A tyrosine flanked by a proline and an aspartate is the landmark of this site on a DUF4269 domain-containing protein from Tunicatimonas. The binder is a nanobody, numbered sequentially along its chain, as is the target. All structures and binding outcomes here are computed predictions, not measurements.

Target: MDFTNPDYLKTGNERQQQAYHAINQLAVFATLAPYNPVLTGTIPIGIDIPGSDLDIICEVYQPDAFIQDVKARFGYLPGFSVRQTVVQELPTVIINFCYQGWPFELFGQPLPATRQVAYRHMMIEHRILQLASPDFRLVIRQLKQAGMKTEPVFAHLLHLPNSPYDALLALAPFSDEQLFQLLSKNGYTA

Starting nanobody: QVQLQESGGGLVQAGGSLRLSCAASGSDISINDVTWYRQAPGKQREWVATMYSKGLKRYASSVEGRFTLSRDNAKNTVYLQMNSLKPEDTAVYYCNLGSKYFSYWGQGTQVTVSS

Predicted complex (target, then binder):
């Protein structure tokens, strides 16, 4: 699956198709094209719940220019806000706004999108979901609706040690066989 | 820069109580998960309890009913109230501030429960 191109959403489930419509009406990917945008989070992998965000990571080397470009095109939208911070020793821009009932979050770092933590989490989550039984998605959604975030849910269900956010990334070097065995051990294969 | 400061550890007799604090700076605890872990000598670090950003609280079965999480958003601090302490609760207690973007650890605070 190529998550760097959002066209997969067109033929996805109903929520993915609604997300694609909003993204295209707003022209957010076309506008952000210079920043190599990638949709991440739960919508791309089909484990979202009501109220889930559209999380878009961007490759940003000039934060002030990025902010001005985004503000010029999206600054009128409800809930528009900009925050600059440092995340994992990298200058980071976080921009939020709402469109058609969708909360958007833009996350920019001076790092290719495929090397950003949000992408890496989504990729290992996707691999696990492809190997798991269908009931695994149902249990994930139930725990998320009860108030858990995605990475903690995976770590909980798979009995991973330590921080969920670290533990899930530690699975990235695992082979598909090792991931399948982990799922089978926890009862999530059919 | 995100920093976490644990405090409130110490020596206590079995059956006693301690209140641990995890004070954060550089990030808002109300929008992140705050988790307590503990590590006894010679053992793996184990999960104790999590305060999720939306307010849900979860506890390890070994501490449920004895430990209680709370938070004070004005002080950017999460508390772990530990009651009915047992010698088995002896460990270094760590807090972790987590989100899909980052994971930060405190330096830990020692809890020692004498029999």
């Amino acid at each position: 699956m190529d998550f760097t191109n959002p066209d997969y959403l067109k033929t996805g489930n109903e929520r993915q198709q609604q997300a694609y419509h909003a993204i295209n009406q707003l022209a957010v990917f076309a506008t952000l094209a210079p920043y190599n945008p990638v949709l991440t989070g739960t919508i791309p992998i089909g484990i979202d719940i009501p109220g889930s965000d559209l999380d878009i990571i961007c490759e940003v080397y000039q934060p002030d220019a990025f902010i001005q470009d985004v503000k010029a095109r999206f600054g009128y939208l409800p809930g528009f806000s900009v925050r600059q911070t440092v995340v994992q020793e990298l200058p980071t821009v976080i921009i939020n706004f709402c469109y058609q009932g969708w909360p958007f979050e833009l996350f920019g770092q001076p790092l290719p999108a495929t090397r950003q933590v949000a992408y890496r989490h989504m990729m290992i989550e996707h691999r696990i979901l492809q190997l798991a039984s269908p009931d695994f998605r149902l249990v994930i959604r139930q725990l998320k609706q009860a108030g858990m975030k995605t990475e903690p849910v995976f770590a909980h269900l798979l009995h991973l040690p330590n921080s969920p956010y670290d533990a899930l990334l530690a699975l990235a070097p695992f082979s598909d066989e090792q991931l399948f065995q982990l799922l089978s051990k926890n009862g999530y294969t059919a | 820069q995100v920093q976490l400061q644990e405090s409130g550890g110490g020596l206590v007799q079995a059956g006693g109580s301690l209140r641990l604090s995890c004070a954060a700076s550089g990030s808002d605890i109300s929008i992140n998960d705050v988790t307590w872990y503990r590590q006894a000598p010679g053992k793996q670090r184990e999960w104790v309890a999590t305060m999720y950003s939306k307010g849900l609280k979860r506890y390890a079965s070994s501490v449920e009913g004895r430990f209680t999480l709370s938070r004070d958003n004005a002080k950017n601090t999460v508390y772990l109230q530990m009651n009915s302490l047992k010698p088995e609760d002896t460990a270094v207690y760590y807090c972790n501030l987590g989100s899909k973007y980052f994971s930060y650890w405190g330096q830990g605070t020692q809890v020692t429960v004498s029999s």

## Step 1: S103R

The binder's S103, in CDR3, becomes arginine. The serine has no dependable contacts, since the starting design cannot be placed reliably on the target. The replacement makes for a far better predicted binder and becomes the current lead. R103 forms a salt bridge with the target's D166, a charge pairing that probably anchors the loop.

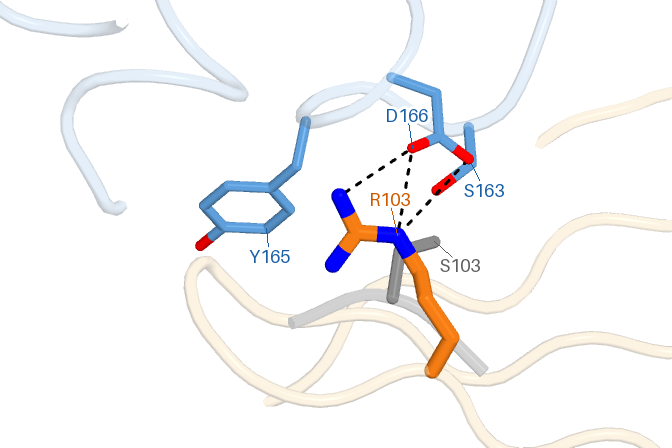
S103R near the target's S163, Y165 and D166, with the old side chain gray, the new one orange and target residues blue. In every panel, a dashed line is a polar contact in that particular model; some don't hold up in repeat predictions, and the text doesn't count them.

## Step 2: K100R

K100 in CDR3 forms a salt bridge with the target's E151 and rests against Y165. Arginine here improves predicted affinity and is carried forward. R100 keeps both interactions and also lies against the target's V117, A118 and H121. Its broad, flat guanidinium group seems to fill this space among helical residues better while preserving the charge.

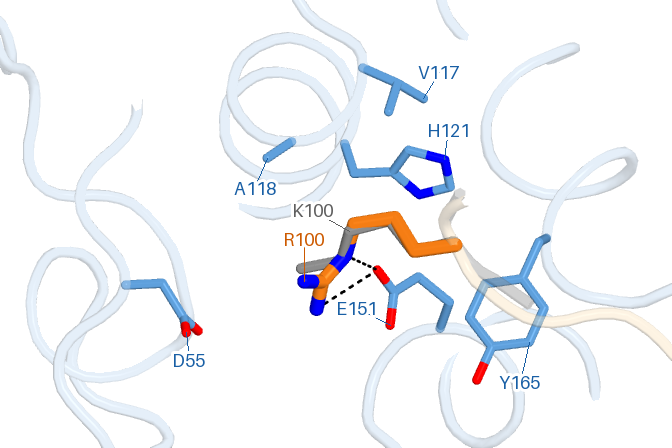
K100R among the target's V117, A118, H121, E151 and Y165.

## Step 3: R58K

R58 in CDR2 hydrogen-bonds to the target's H156, including its backbone, and to H159, which it also leans against. With lysine in its place, modelled binding is severely impaired, so R58 stays. K58 only grazes the target's L143 and M148, and the nanobody shifts, pulling its D33 and T35 off the target's S163, P152 and P164. Charge alone appears insufficient without arginine's spread of hydrogen-bond donors.

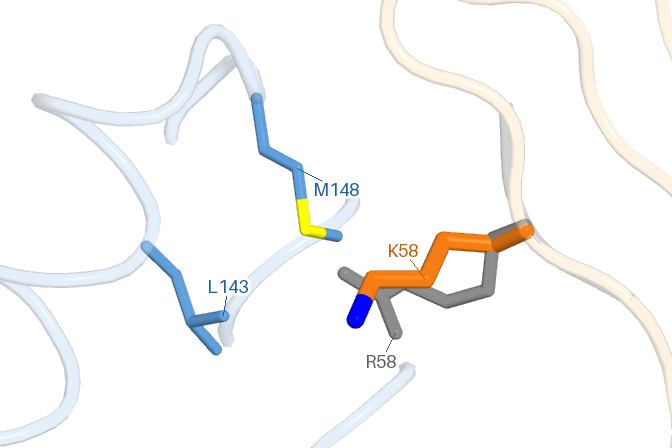
R58K beside the target's L143 and M148, with the two designs superimposed.

## Step 4: F102S

F102, a CDR3 residue touching the target's V87, becomes serine. The variant is predicted to fall far short of the current lead and is dropped. S102 finds no lasting partner, and the binder moves, again losing its D33 and T35 contacts. A new salt bridge from D33 to the target's K149 does not compensate. The ring may support the loop's shape as well as touch the target.

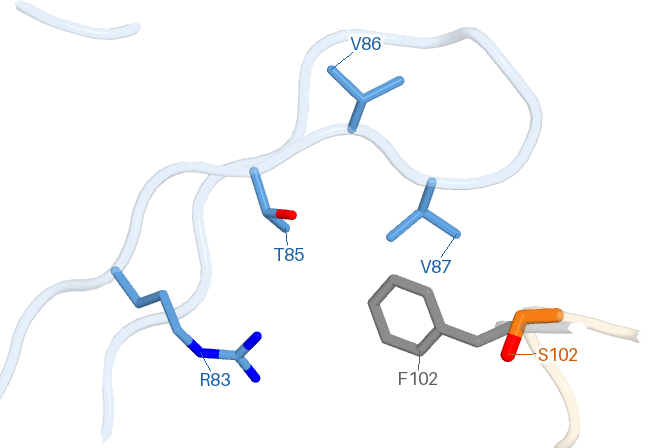
F102S near the target's R83, T85, V86 and V87.

## Step 5: D33F

D33 in CDR1 sits against the target's P152 and P164. Phenylalanine makes for a much worse binder in the prediction and is discarded. F33 still meets both prolines and adds the target's Y165, so the contacts do not explain the loss. The ring may be too bulky, or the aspartate's charge may matter.

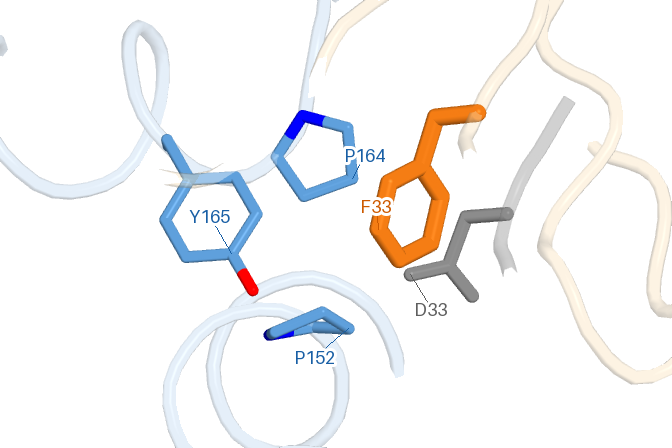
D33F with the target's P152, P164 and Y165.

## Step 6: K54Q

K54 in CDR2 hydrogen-bonds to the backbone of the target's A146 and lies along G147 and M148. Glutamine leaves expected affinity about as it is, and the current lead keeps lysine. Q54 preserves those contacts, settles against A146 and adds a bond to the G147 backbone. A long polar side chain seems to suffice, charged or not.

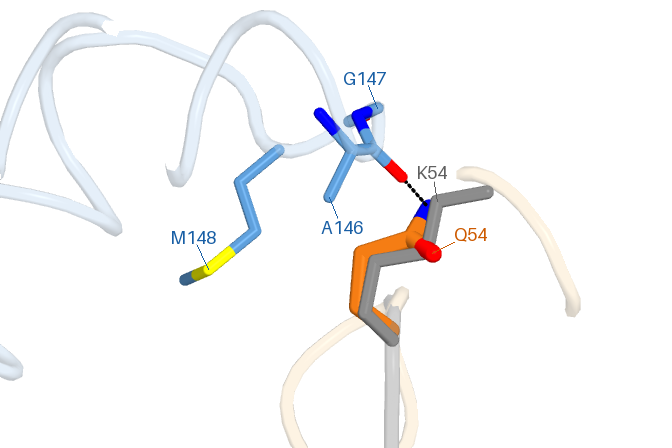
K54Q alongside the target's A146, G147 and M148.

## Step 7: S99G

S99 in CDR3 only brushes the target's Y165. When it becomes glycine, predicted binding is enhanced, and this design is the new lead. G99 is just as marginal a contact, and the binder's F102 loses touch with the target's V87, so the contacts offer no explanation. Glycine may let the loop adopt a less strained backbone.

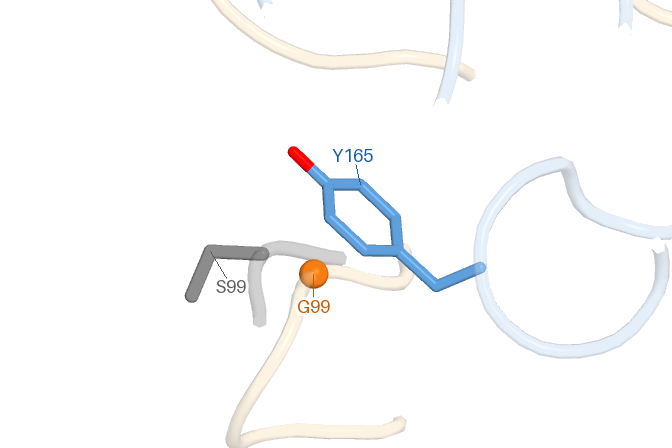
S99G next to the target's Y165.

## Step 8: R58F

The binder's R58, hydrogen-bonded to the target's H159 and the backbone of H156, now becomes phenylalanine. The result badly underperforms the current lead in the model and is set aside. F58 lands on the target's G147 and M148 as the pose slides, and the binder's D33 and T35 lose their usual partners. As with lysine, the likely cause is the loss of arginine's bonds to the histidines.

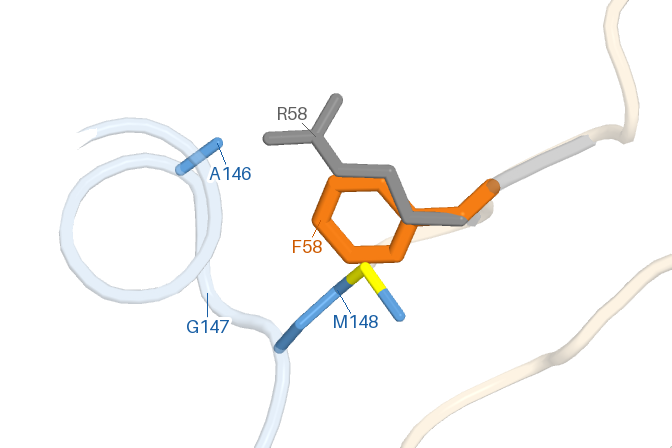
R58F by the target's A146, G147 and M148, with the two designs superimposed.

## Step 9: Y101P

Y101 in CDR3 covers a hydrophobic patch formed by the target's V87, F107 and V117. Proline makes for a far poorer predicted binder, so tyrosine remains. The variant has no trustworthy placement on the target. Proline removes the aromatic ring and constrains the backbone, and either could be responsible.

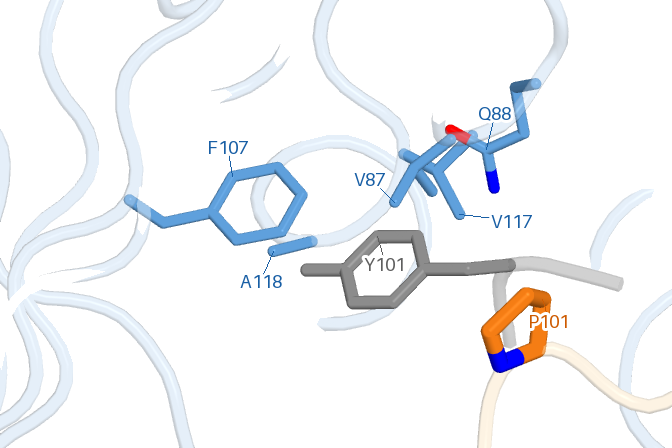
Y101P near the target's V87, Q88, F107, V117 and A118.

## Step 10: R100Y

The binder's R100 pairs with the target's E151 while touching V117, A118, H121 and Y165. Tyrosine sharply weakens computed affinity and is not kept. The model no longer settles on a binding position. Lysine and arginine can both form the salt bridge and tyrosine cannot, which suggests that this position needs a positive charge.

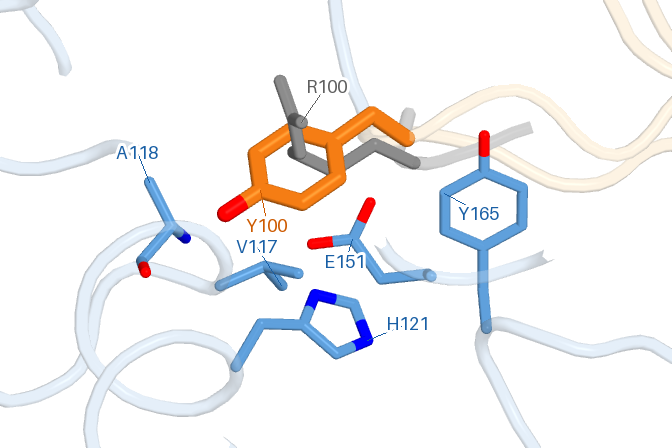
R100Y amid the target's V117, A118, H121, E151 and Y165.

## Step 11: R103Y

The binder's R103 lies against the target's D166 and forms a salt bridge with it. Once it becomes tyrosine, predicted binding suffers heavily, and the current lead stands. The complex can no longer be modelled with confidence. A hydroxyl on a large ring is apparently no substitute for a charge facing the aspartate.

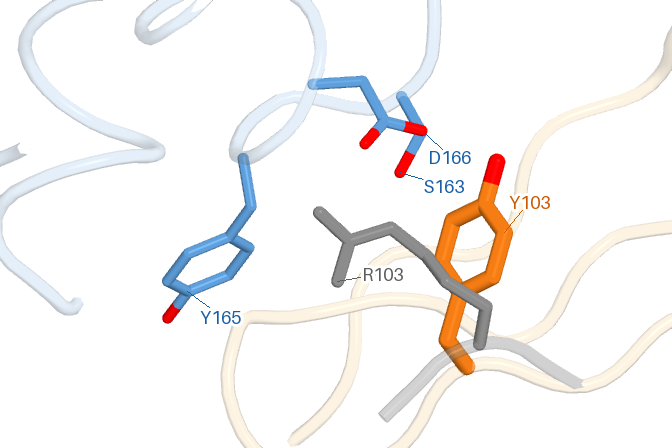
R103Y near the target's S163, Y165 and D166, with the two designs superimposed.

## Step 12: R103L

The same arginine, the binder's partner for the target's D166, becomes leucine. This design is predicted to trail the current lead by a wide margin and is dropped. Its placement is also uncertain. Serine, tyrosine and leucine differ in size and polarity yet share that result, pointing to the salt bridge as the missing feature.

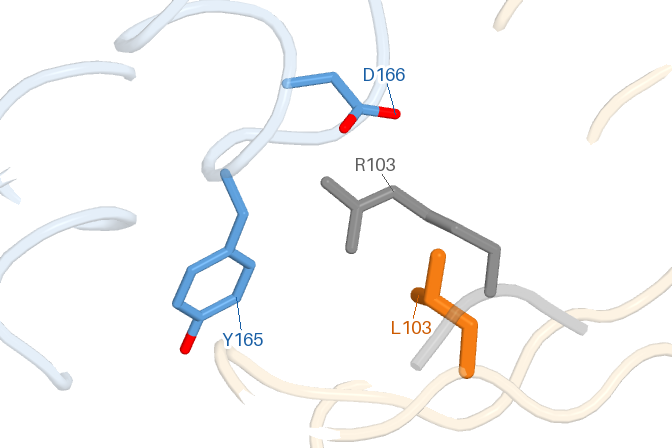
R103L beside the target's Y165 and D166.

## Step 13: Y101W

The binder's Y101, resting on the target's V87, F107 and V117, becomes tryptophan. This makes for a much weaker modelled binder, and Y101 is retained. W101 touches the same residues, so the contacts alone do not account for the drop. Taken with proline, it suggests that the patch suits tyrosine's particular size and shape.

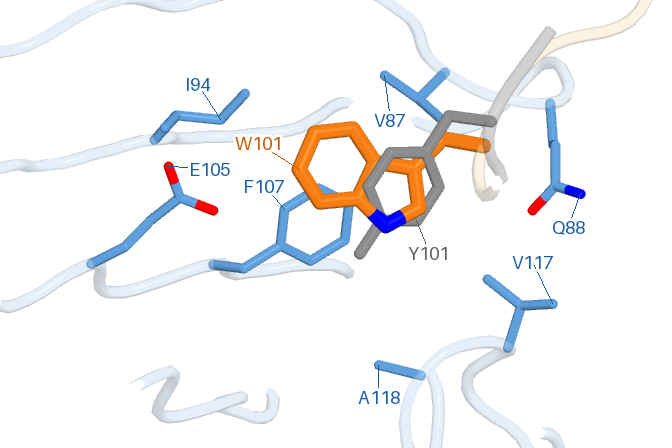
W101 of the Y101W variant near the target's V87, Q88, F107 and V117.

## Step 14: T35S

T35 in CDR1 abuts the target's S163. Serine greatly weakens predicted affinity, so threonine stays. S35 still touches S163, but the binder's R58 loses its hydrogen bond to the target's H159. Threonine's methyl group may help seat the nanobody so that this bond can form, though the link is indirect.

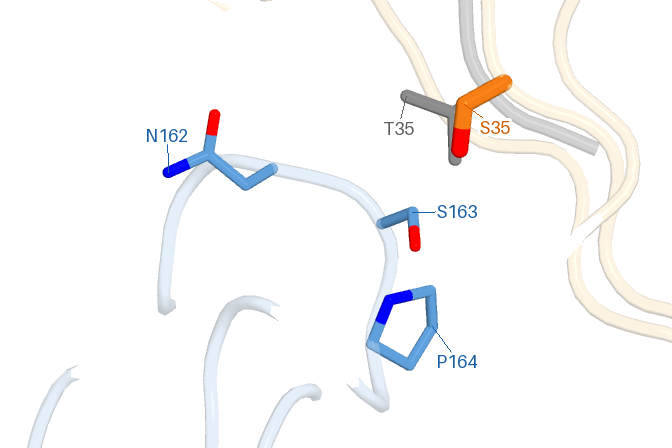
T35S with the target's N162, S163 and P164.

## Step 15: I31D

I31 in CDR1 has no persistent contact with the target. With aspartate there, expected binding is enhanced, and the replacement joins the current lead. D31 makes no lasting contact either, while the binder's R58 gains packing against the target's H156. The benefit is presumably indirect, perhaps through the shape of CDR1.

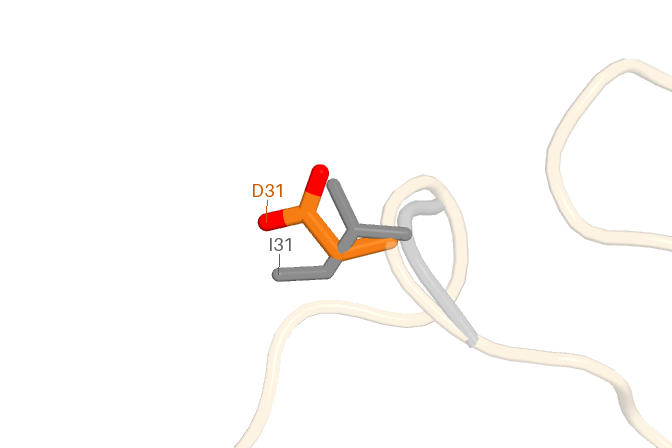
I31D, with no target residue close enough to be drawn.

## What the target wants

The best design carries I31D, S99G, K100R and S103R. It is predicted to bind far better than the start, with a confidently modelled interface.

Final nanobody: QVQLQESGGGLVQAGGSLRLSCAASGSDISDNDVTWYRQAPGKQREWVATMYSKGLKRYASSVEGRFTLSRDNAKNTVYLQMNSLKPEDTAVYYCNLGGRYFRYWGQGTQVTVSS

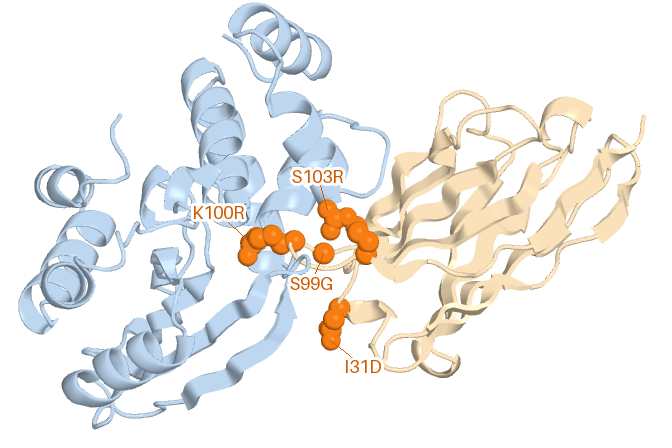
The final complex, with the target pale blue, the binder pale orange and side chains that differ from the start as orange spheres.

The predictions favor arginine at binder positions 100 and 103, facing the target's E151 and D166, and at 58, bonding to its H156 and H159. They favor tyrosine at 101 on the target's hydrophobic patch, aspartate at 33 by its prolines and threonine at 35 against its S163. The binder's Y37, W47, T50, Y52, L56 and N96 also contact the target but are untested.

Binder position 54 accepts lysine or glutamine. Glycine at 99 and aspartate at 31 appear to help indirectly, and phenylalanine at 102 is the safer choice, although serine is tested only while that ring still touches the target. The predictions argue against neutral residues at 100 or 103, lysine or phenylalanine at 58, proline at 101, trimming T35, and larger side chains at 33 or 101, even when these keep or add contacts.